Client: One methionine on a strand of my target, a Crp/Fnr family transcriptional regulator, meets both a strand and the helix of my 64-residue minibinder.

The target is: MSQHSILHTLAPQLRQQFAEQTQVMTFPSGQVLFNPGERCQGLPLVLSGVVKVQMTGFGYRAEANVEDEAEVIMVPRPLFDRLMDQSDGFRQGIMESYGCRLDDLMLLVEEVAFRRMDERLNEWLQARAERSPLLITHQDLAIELGTAREVVSRLLKELERKNQVRLARGRIDIL

The starting binder is: MSDLKITIIYRAKKGSDDSEVEITLEEDPDEPASLEEVVSLALYTAKVMSGMFLSKSNVRFIVN

Consultant: That is target Met55. The binder's first strand pairs with the strand carrying it, while the binder's helix also rests against the target helix bearing Arg101, Leu105 and Leu108. Every structure and binding effect here is computed, with nothing measured.

Client: What does Ile6→Gln + Ala12→Leu do to the binder?

Consultant: The mutant ranks far lower. Ile6 lies against target Met55 and Leu108, and Ala12 makes a backbone hydrogen bond with target Gly49. The mutant cannot be placed reliably, so its contacts are unknown. A polar glutamine may suit that greasy patch poorly, but either change could be responsible.

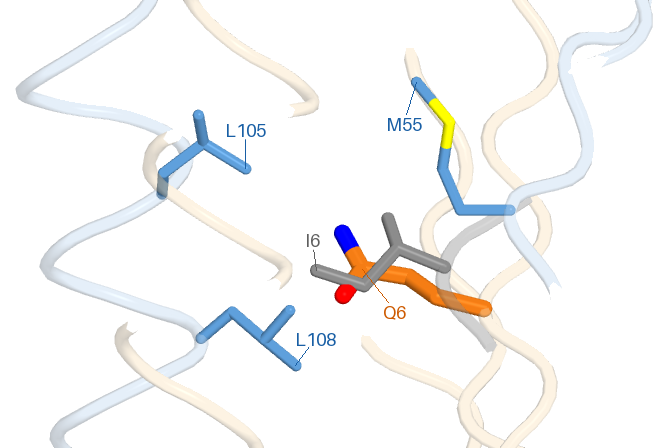
Ile6→Gln near target Met55, Leu105 and Leu108, with the old side chain gray, the new one orange and target residues blue. Only one of the repeated predictions is pictured each time, with dashes for its possible hydrogen bonds; the text follows the consensus of the predictions, so the two can differ.

Client: And Ser55→Thr?

Consultant: It ranks level with the start, which remains the running best. This loop serine only grazes target Arg101, and threonine grazes Arg101 and His4, so the extra methyl apparently finds little to grip.

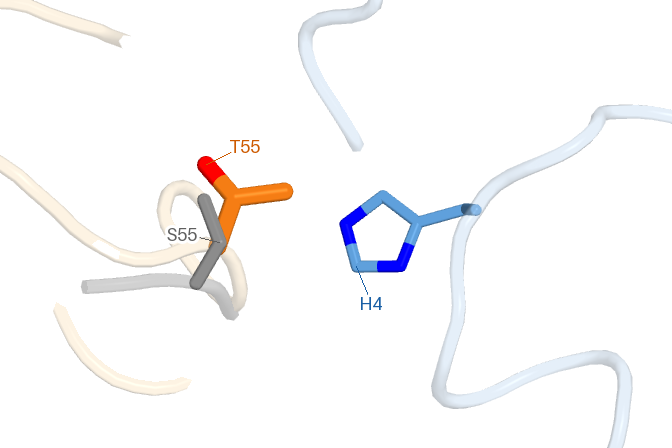
Ser55→Thr beside target His4.

Client: What about its neighbor, Leu54→Pro?

Consultant: That is superior by the score and becomes the running best. Leucine touches target Ile6 and Leu45; proline instead sits against target His4, and its backbone hydrogen-bonds to Arg101. Proline restricts the backbone, so it may hold this loop in a useful shape.

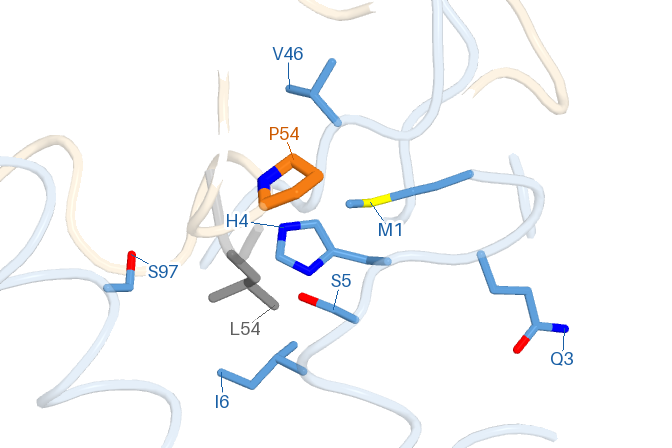
Leu54→Pro with target His4, Ile6, Val46 and Ser97.

Client: How does Lys5→Leu + Ile6→Leu compare?

Consultant: It is about equal by the score, so neither change is kept. On the first strand, position 5 loosens from target Thr56. Leu6 keeps the backbone bond to target Met55 but loses isoleucine's packing on Leu105 and Leu108. The preserved strand pairing may explain the tolerance.

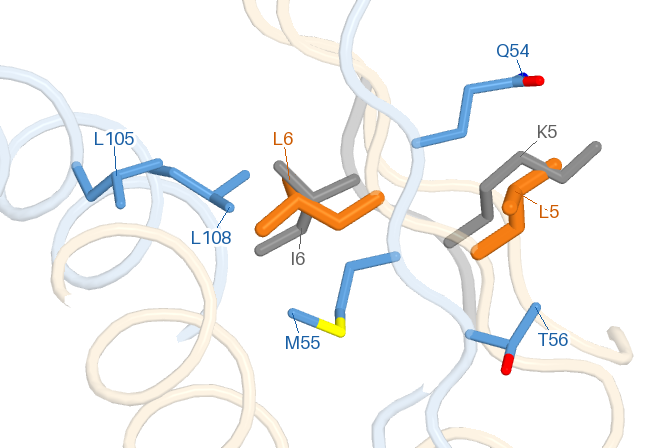
Lys5→Leu + Ile6→Leu near target Met55, Thr56, Leu105 and Leu108.

Client: Suppose I make Lys47→Leu + Met52→Val.

Consultant: The model makes that less likely to bind. Leu47, on the helix, gains contact with target Tyr98. In the loop, however, Met52 reaches target Phe34 and Pro44 and bonds through its backbone to His4 and Val46, whereas valine hardly engages. I suspect the shorter side chain, though this pair cannot establish that.

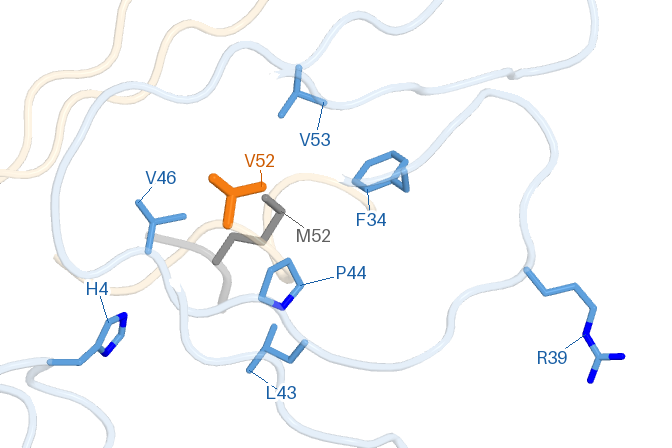
Met52→Val among target His4, Phe34, Pro44 and Val46.

Client: What happens with Ala12→Lys + Met49→Leu?

Consultant: This mutant ranks higher, and both changes join Pro54 in the running best. Lys12 keeps the backbone bond to target Gly49 and adds contact with Ser48. On the helix, Leu49 retains methionine's contact with target Arg101 and also meets Val53, where a branched hydrophobic side chain may fit more snugly. Either could account for the gain.

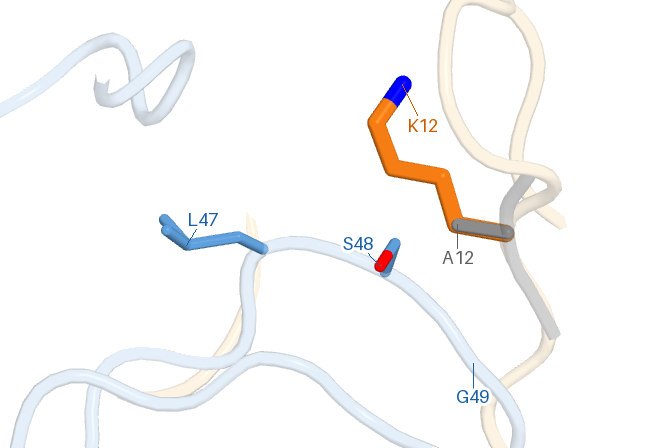
Ala12→Lys beside target Leu47, Ser48 and Gly49.

Client: And Met52→Val by itself?

Consultant: It is inferior by the score. Valine still touches target Pro44 and pairs with Val46, but the backbone bond to His4 disappears. This isolates a cost at position 52, perhaps because long, flexible methionine seats the loop better than a residue branched beside the backbone.

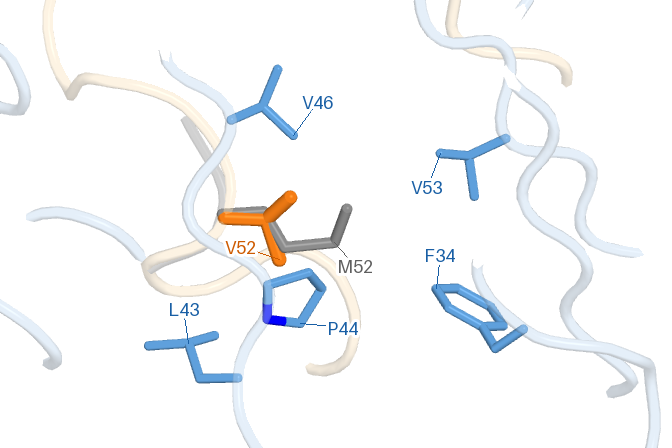
Met52→Val near target Phe34, Pro44 and Val46.

Client: Where does Leu25→Tyr + Val59→Lys land?

Consultant: Its rank is essentially unchanged, and the running best stands. Tyr25, on the second strand, extends leucine's contact with target Leu108 to Val112. Lys59, on the third, turns simple packing against target Asp104 into a salt bridge, but approaches positively charged Arg101. Attraction and repulsion may cancel.

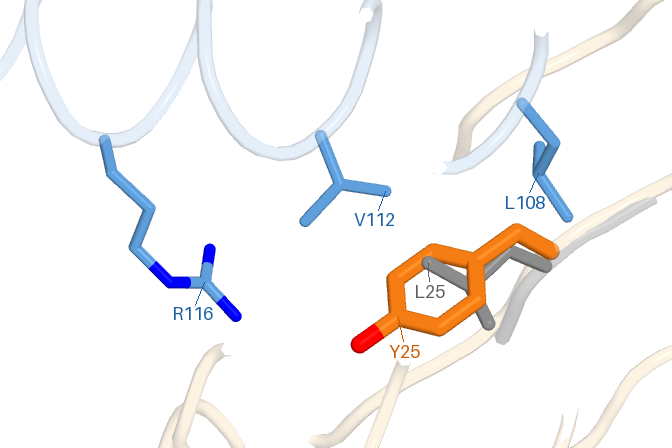
Leu25→Tyr near target Leu108, Val112 and Arg116.

Client: How about Ala46→Val + Pro54→Ile?

Consultant: By the model, it is less likely to bind. Ala46 nestles against target Tyr98, Arg101 and Leu102; valine keeps Leu102 but trades the others for Leu105. Ile54 leaves target His4, although it touches Arg101 and makes backbone bonds to Ser97 and Arg101. Crowding at the helix or a floppier loop could each explain the drop.

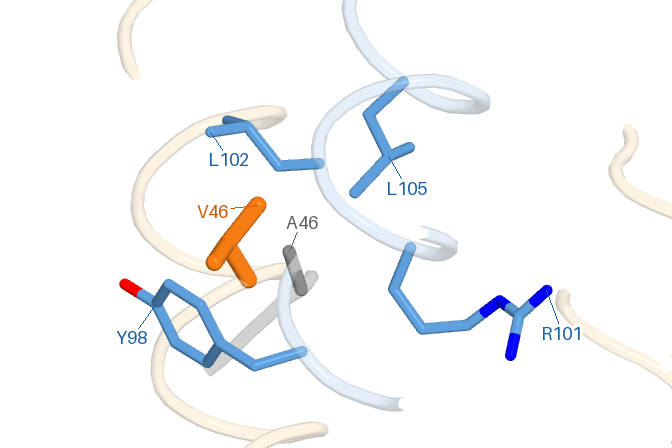
Ala46→Val among target Tyr98, Arg101, Leu102 and Leu105.

Client: What if I reverse one change, with Lys12→Ala?

Consultant: The two are comparable by the score, and Lys12 stays. Alanine loses contact with target Ser48 but keeps the backbone bond to Gly49. The lysine side chain therefore seems dispensable, which points to Leu49 as the source of that pair's gain.

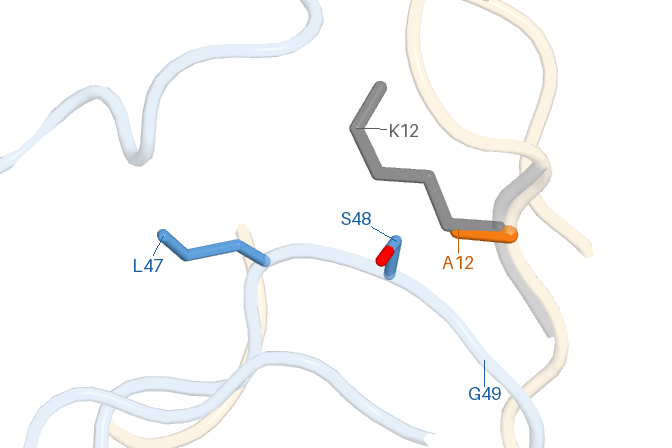
Lys12→Ala beside target Leu47, Ser48 and Gly49.

Client: What is the prediction for Leu41→Tyr + Val63→Ala?

Consultant: It ranks lower. On the helix, Leu41 fits against target Met55, Thr56, Gly57 and Tyr60, while the larger tyrosine holds only Met55 and Tyr60. On the third strand, alanine gives up valine's packing on target Glu111 and Arg115, along with the backbone bond to Arg115. Both sites lose contact, so either may matter.

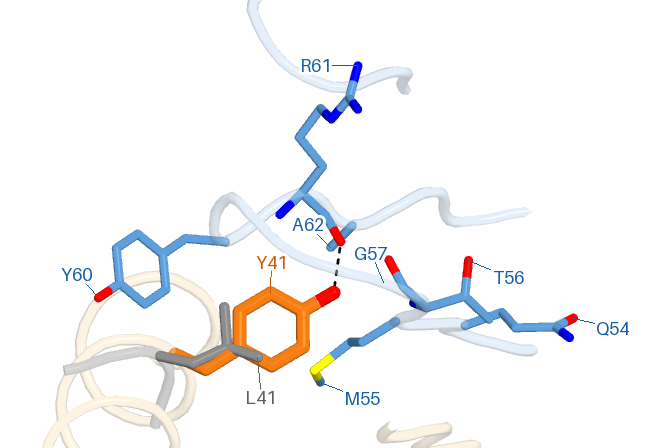
Leu41→Tyr near target Met55, Thr56, Gly57 and Tyr60.

Client: And Phe61→Arg + Val63→Ile?

Consultant: That mutant is more likely to bind, by the model, and both changes enter the running best. The binder's Arg61 keeps phenylalanine's contacts with target Asp104 and Leu107, loses Leu108, and hydrogen-bonds to the backbone of Asp104. Ile63 retains valine's contacts and picks up Leu108. Plausibly, arginine suits the acidic neighbor while isoleucine covers the vacated leucine, but their contributions are not separated.

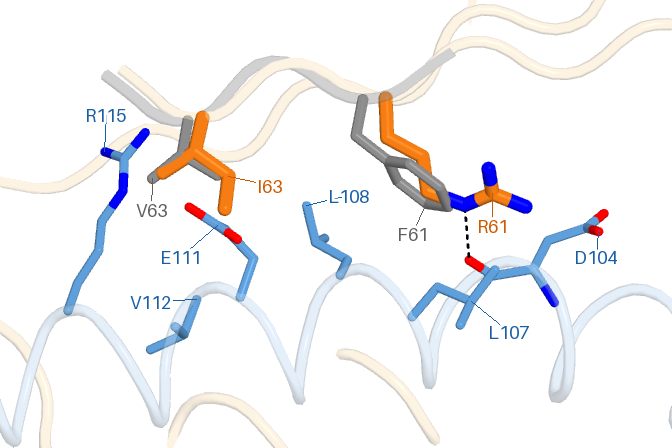
Phe61→Arg + Val63→Ile along target Asp104, Leu107, Leu108, Glu111 and Arg115.

Client: How does Leu41→Val + Thr45→Phe fare?

Consultant: By the score, it is inferior. The shorter Val41 loses target Met55 and Thr56. One helical turn along, Phe45 adds target Val53 and Gln54 to threonine's Met55 and Leu105, yet the binder's Ile6 loses its packing on Met55. The ring may crowd this region, or valine may underfill it.

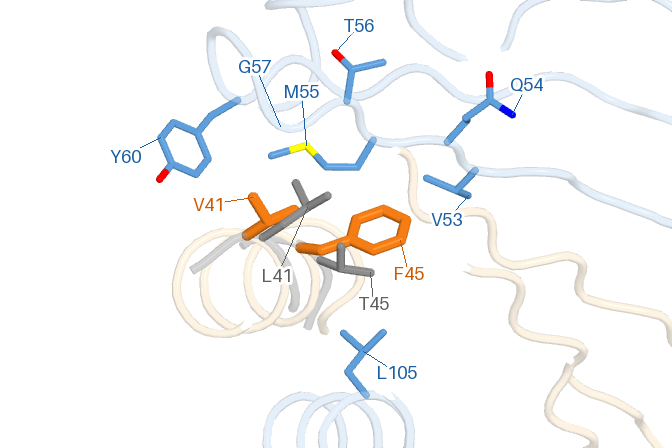
Leu41→Val + Thr45→Phe around target Val53, Met55, Tyr60 and Leu105.

Client: What about Ser40→Asp + Tyr44→Phe?

Consultant: It is about as likely to bind, by the model, and is not adopted. Asp40 touches target Tyr60 as serine does. Phe44 loses the hydrogen bond to Tyr60's backbone but keeps the packing on target Met55, Tyr60, Arg61 and Ala62. The ring seems to matter more than the hydroxyl.

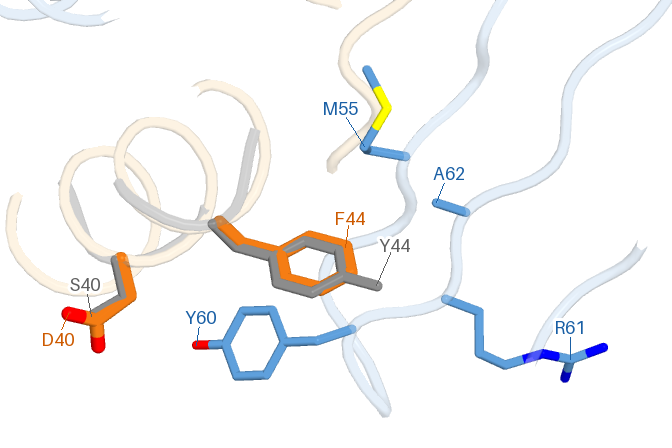
Ser40→Asp + Tyr44→Phe beside target Met55, Tyr60, Arg61 and Ala62.

Client: And Ile8→Tyr + Arg11→His on the first strand?

Consultant: The ranking hardly moves, so the running best holds. Tyr8 keeps the backbone pairing with target Val53 and exchanges packing on Met55 for contact with Asp104 and hydrogen bonds to Arg101 and Asp104. His11 rests on target Val50, like arginine. The polar gains may merely offset the hydrophobic loss.

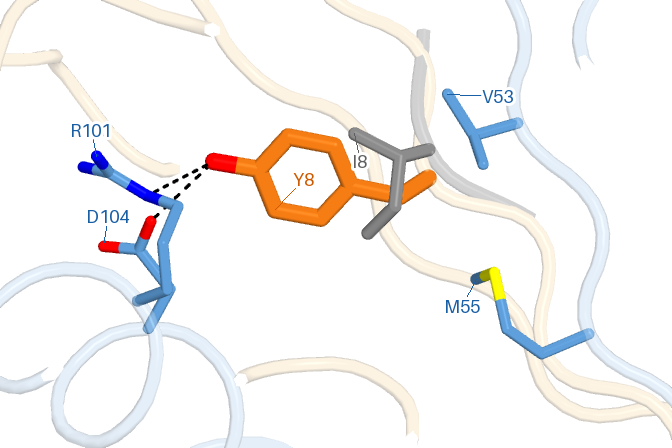
Ile8→Tyr among target Val53, Met55, Arg101 and Asp104.

Client: What does Lys12→Tyr + Ala42→Leu give?

Consultant: A mutant far less likely to bind, by the model. Tyr12 keeps lysine's contacts and adds target Val46. Ala42 only brushes the target helix, whereas leucine presses on its Leu108 and Val109. Elsewhere, the binder's Ala46 loses target Tyr98, and its Lys14 loses packing on Glu71. Added bulk may displace the binder, but the contacts do not clearly explain so large a fall.

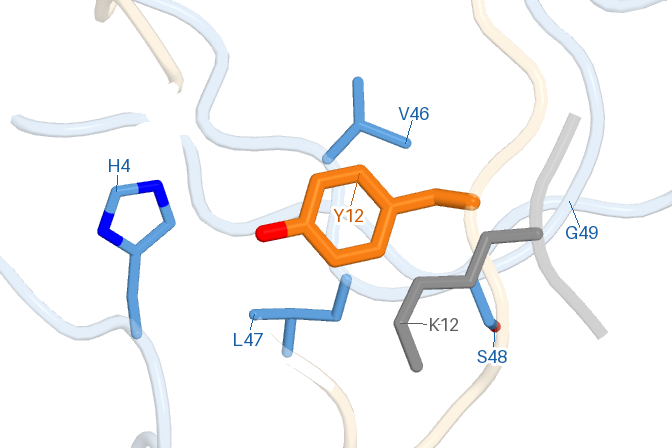
Lys12→Tyr near target Val46, Leu47, Ser48 and Gly49.

Client: How about Val38→Ile?

Consultant: It ranks much the same and is left out. On the helix, valine lies against target Val112, while isoleucine only skims Val109, Val112 and Arg116. The extra carbon seems to bring no better fit.

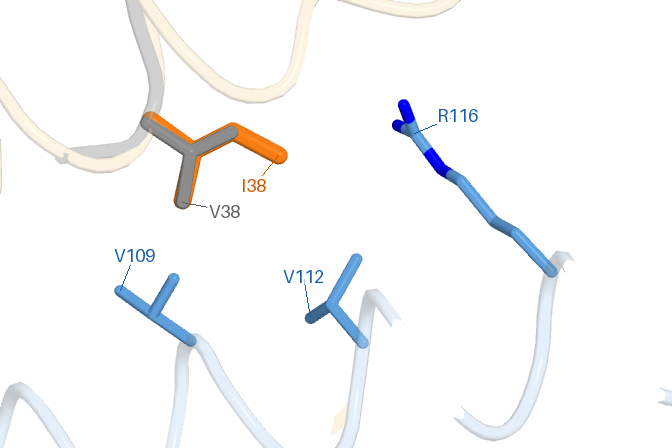
Val38→Ile near target Val109, Val112 and Arg116.

Client: And Ala46→Gly + Met52→Leu?

Consultant: That is far inferior by the score. Glycine loses alanine's contacts with target Tyr98, Arg101 and Leu102, and may destabilize the binder's helix. Leu52 loses methionine's packing on target Phe34 and Pro44 and its backbone bonds to His4 and Val46. Both probably contribute, in unknown shares.

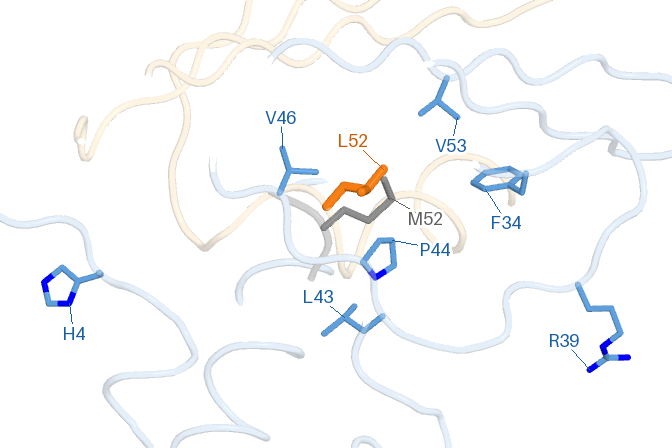
Met52→Leu among target His4, Phe34, Pro44 and Val46.

Client: Which design comes out best overall?

Consultant: The one with Ala12→Lys + Met49→Leu + Leu54→Pro + Phe61→Arg + Val63→Ile. It ranks far higher than the start, and its interface is predicted with confidence.

Its sequence is: MSDLKITIIYRKKKGSDDSEVEITLEEDPDEPASLEEVVSLALYTAKVLSGMFPSKSNVRRIIN

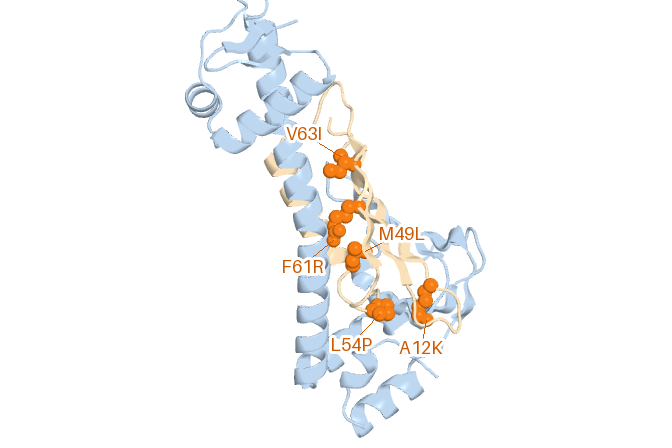
The final complex, with the target pale blue, the binder pale orange and side chains that differ from the start as orange spheres.

Client: So what does this target want from a binder?

Consultant: The predictions favor a strand whose positions 4, 6, 8, 10 and 12 pair by backbone with the target from Gly57 to Gly49. Around target Met55, they favor hydrophobic residues at binder positions 6 and 41, an aromatic ring at 44 and a modest threonine at 45. Facing the target helix, they favor alanine at 42 and 46, with leucine at 49 bridging target Val53 and Arg101.

In the loop, the preference is for Met52, reaching target Phe34 and Pro44, and Pro54, against target His4. On the third strand, it is for Arg61 with Ile63, spanning target Asp104 to Arg115.

Avoid valine at 52. The other cautions come from paired changes and are less certain: glutamine at 6, large residues at 12, 42 or 45, alanine at 63, and replacing Leu41 or Ala46 with something bigger or smaller. An added salt bridge or hydrogen bond does not by itself ensure better predicted binding.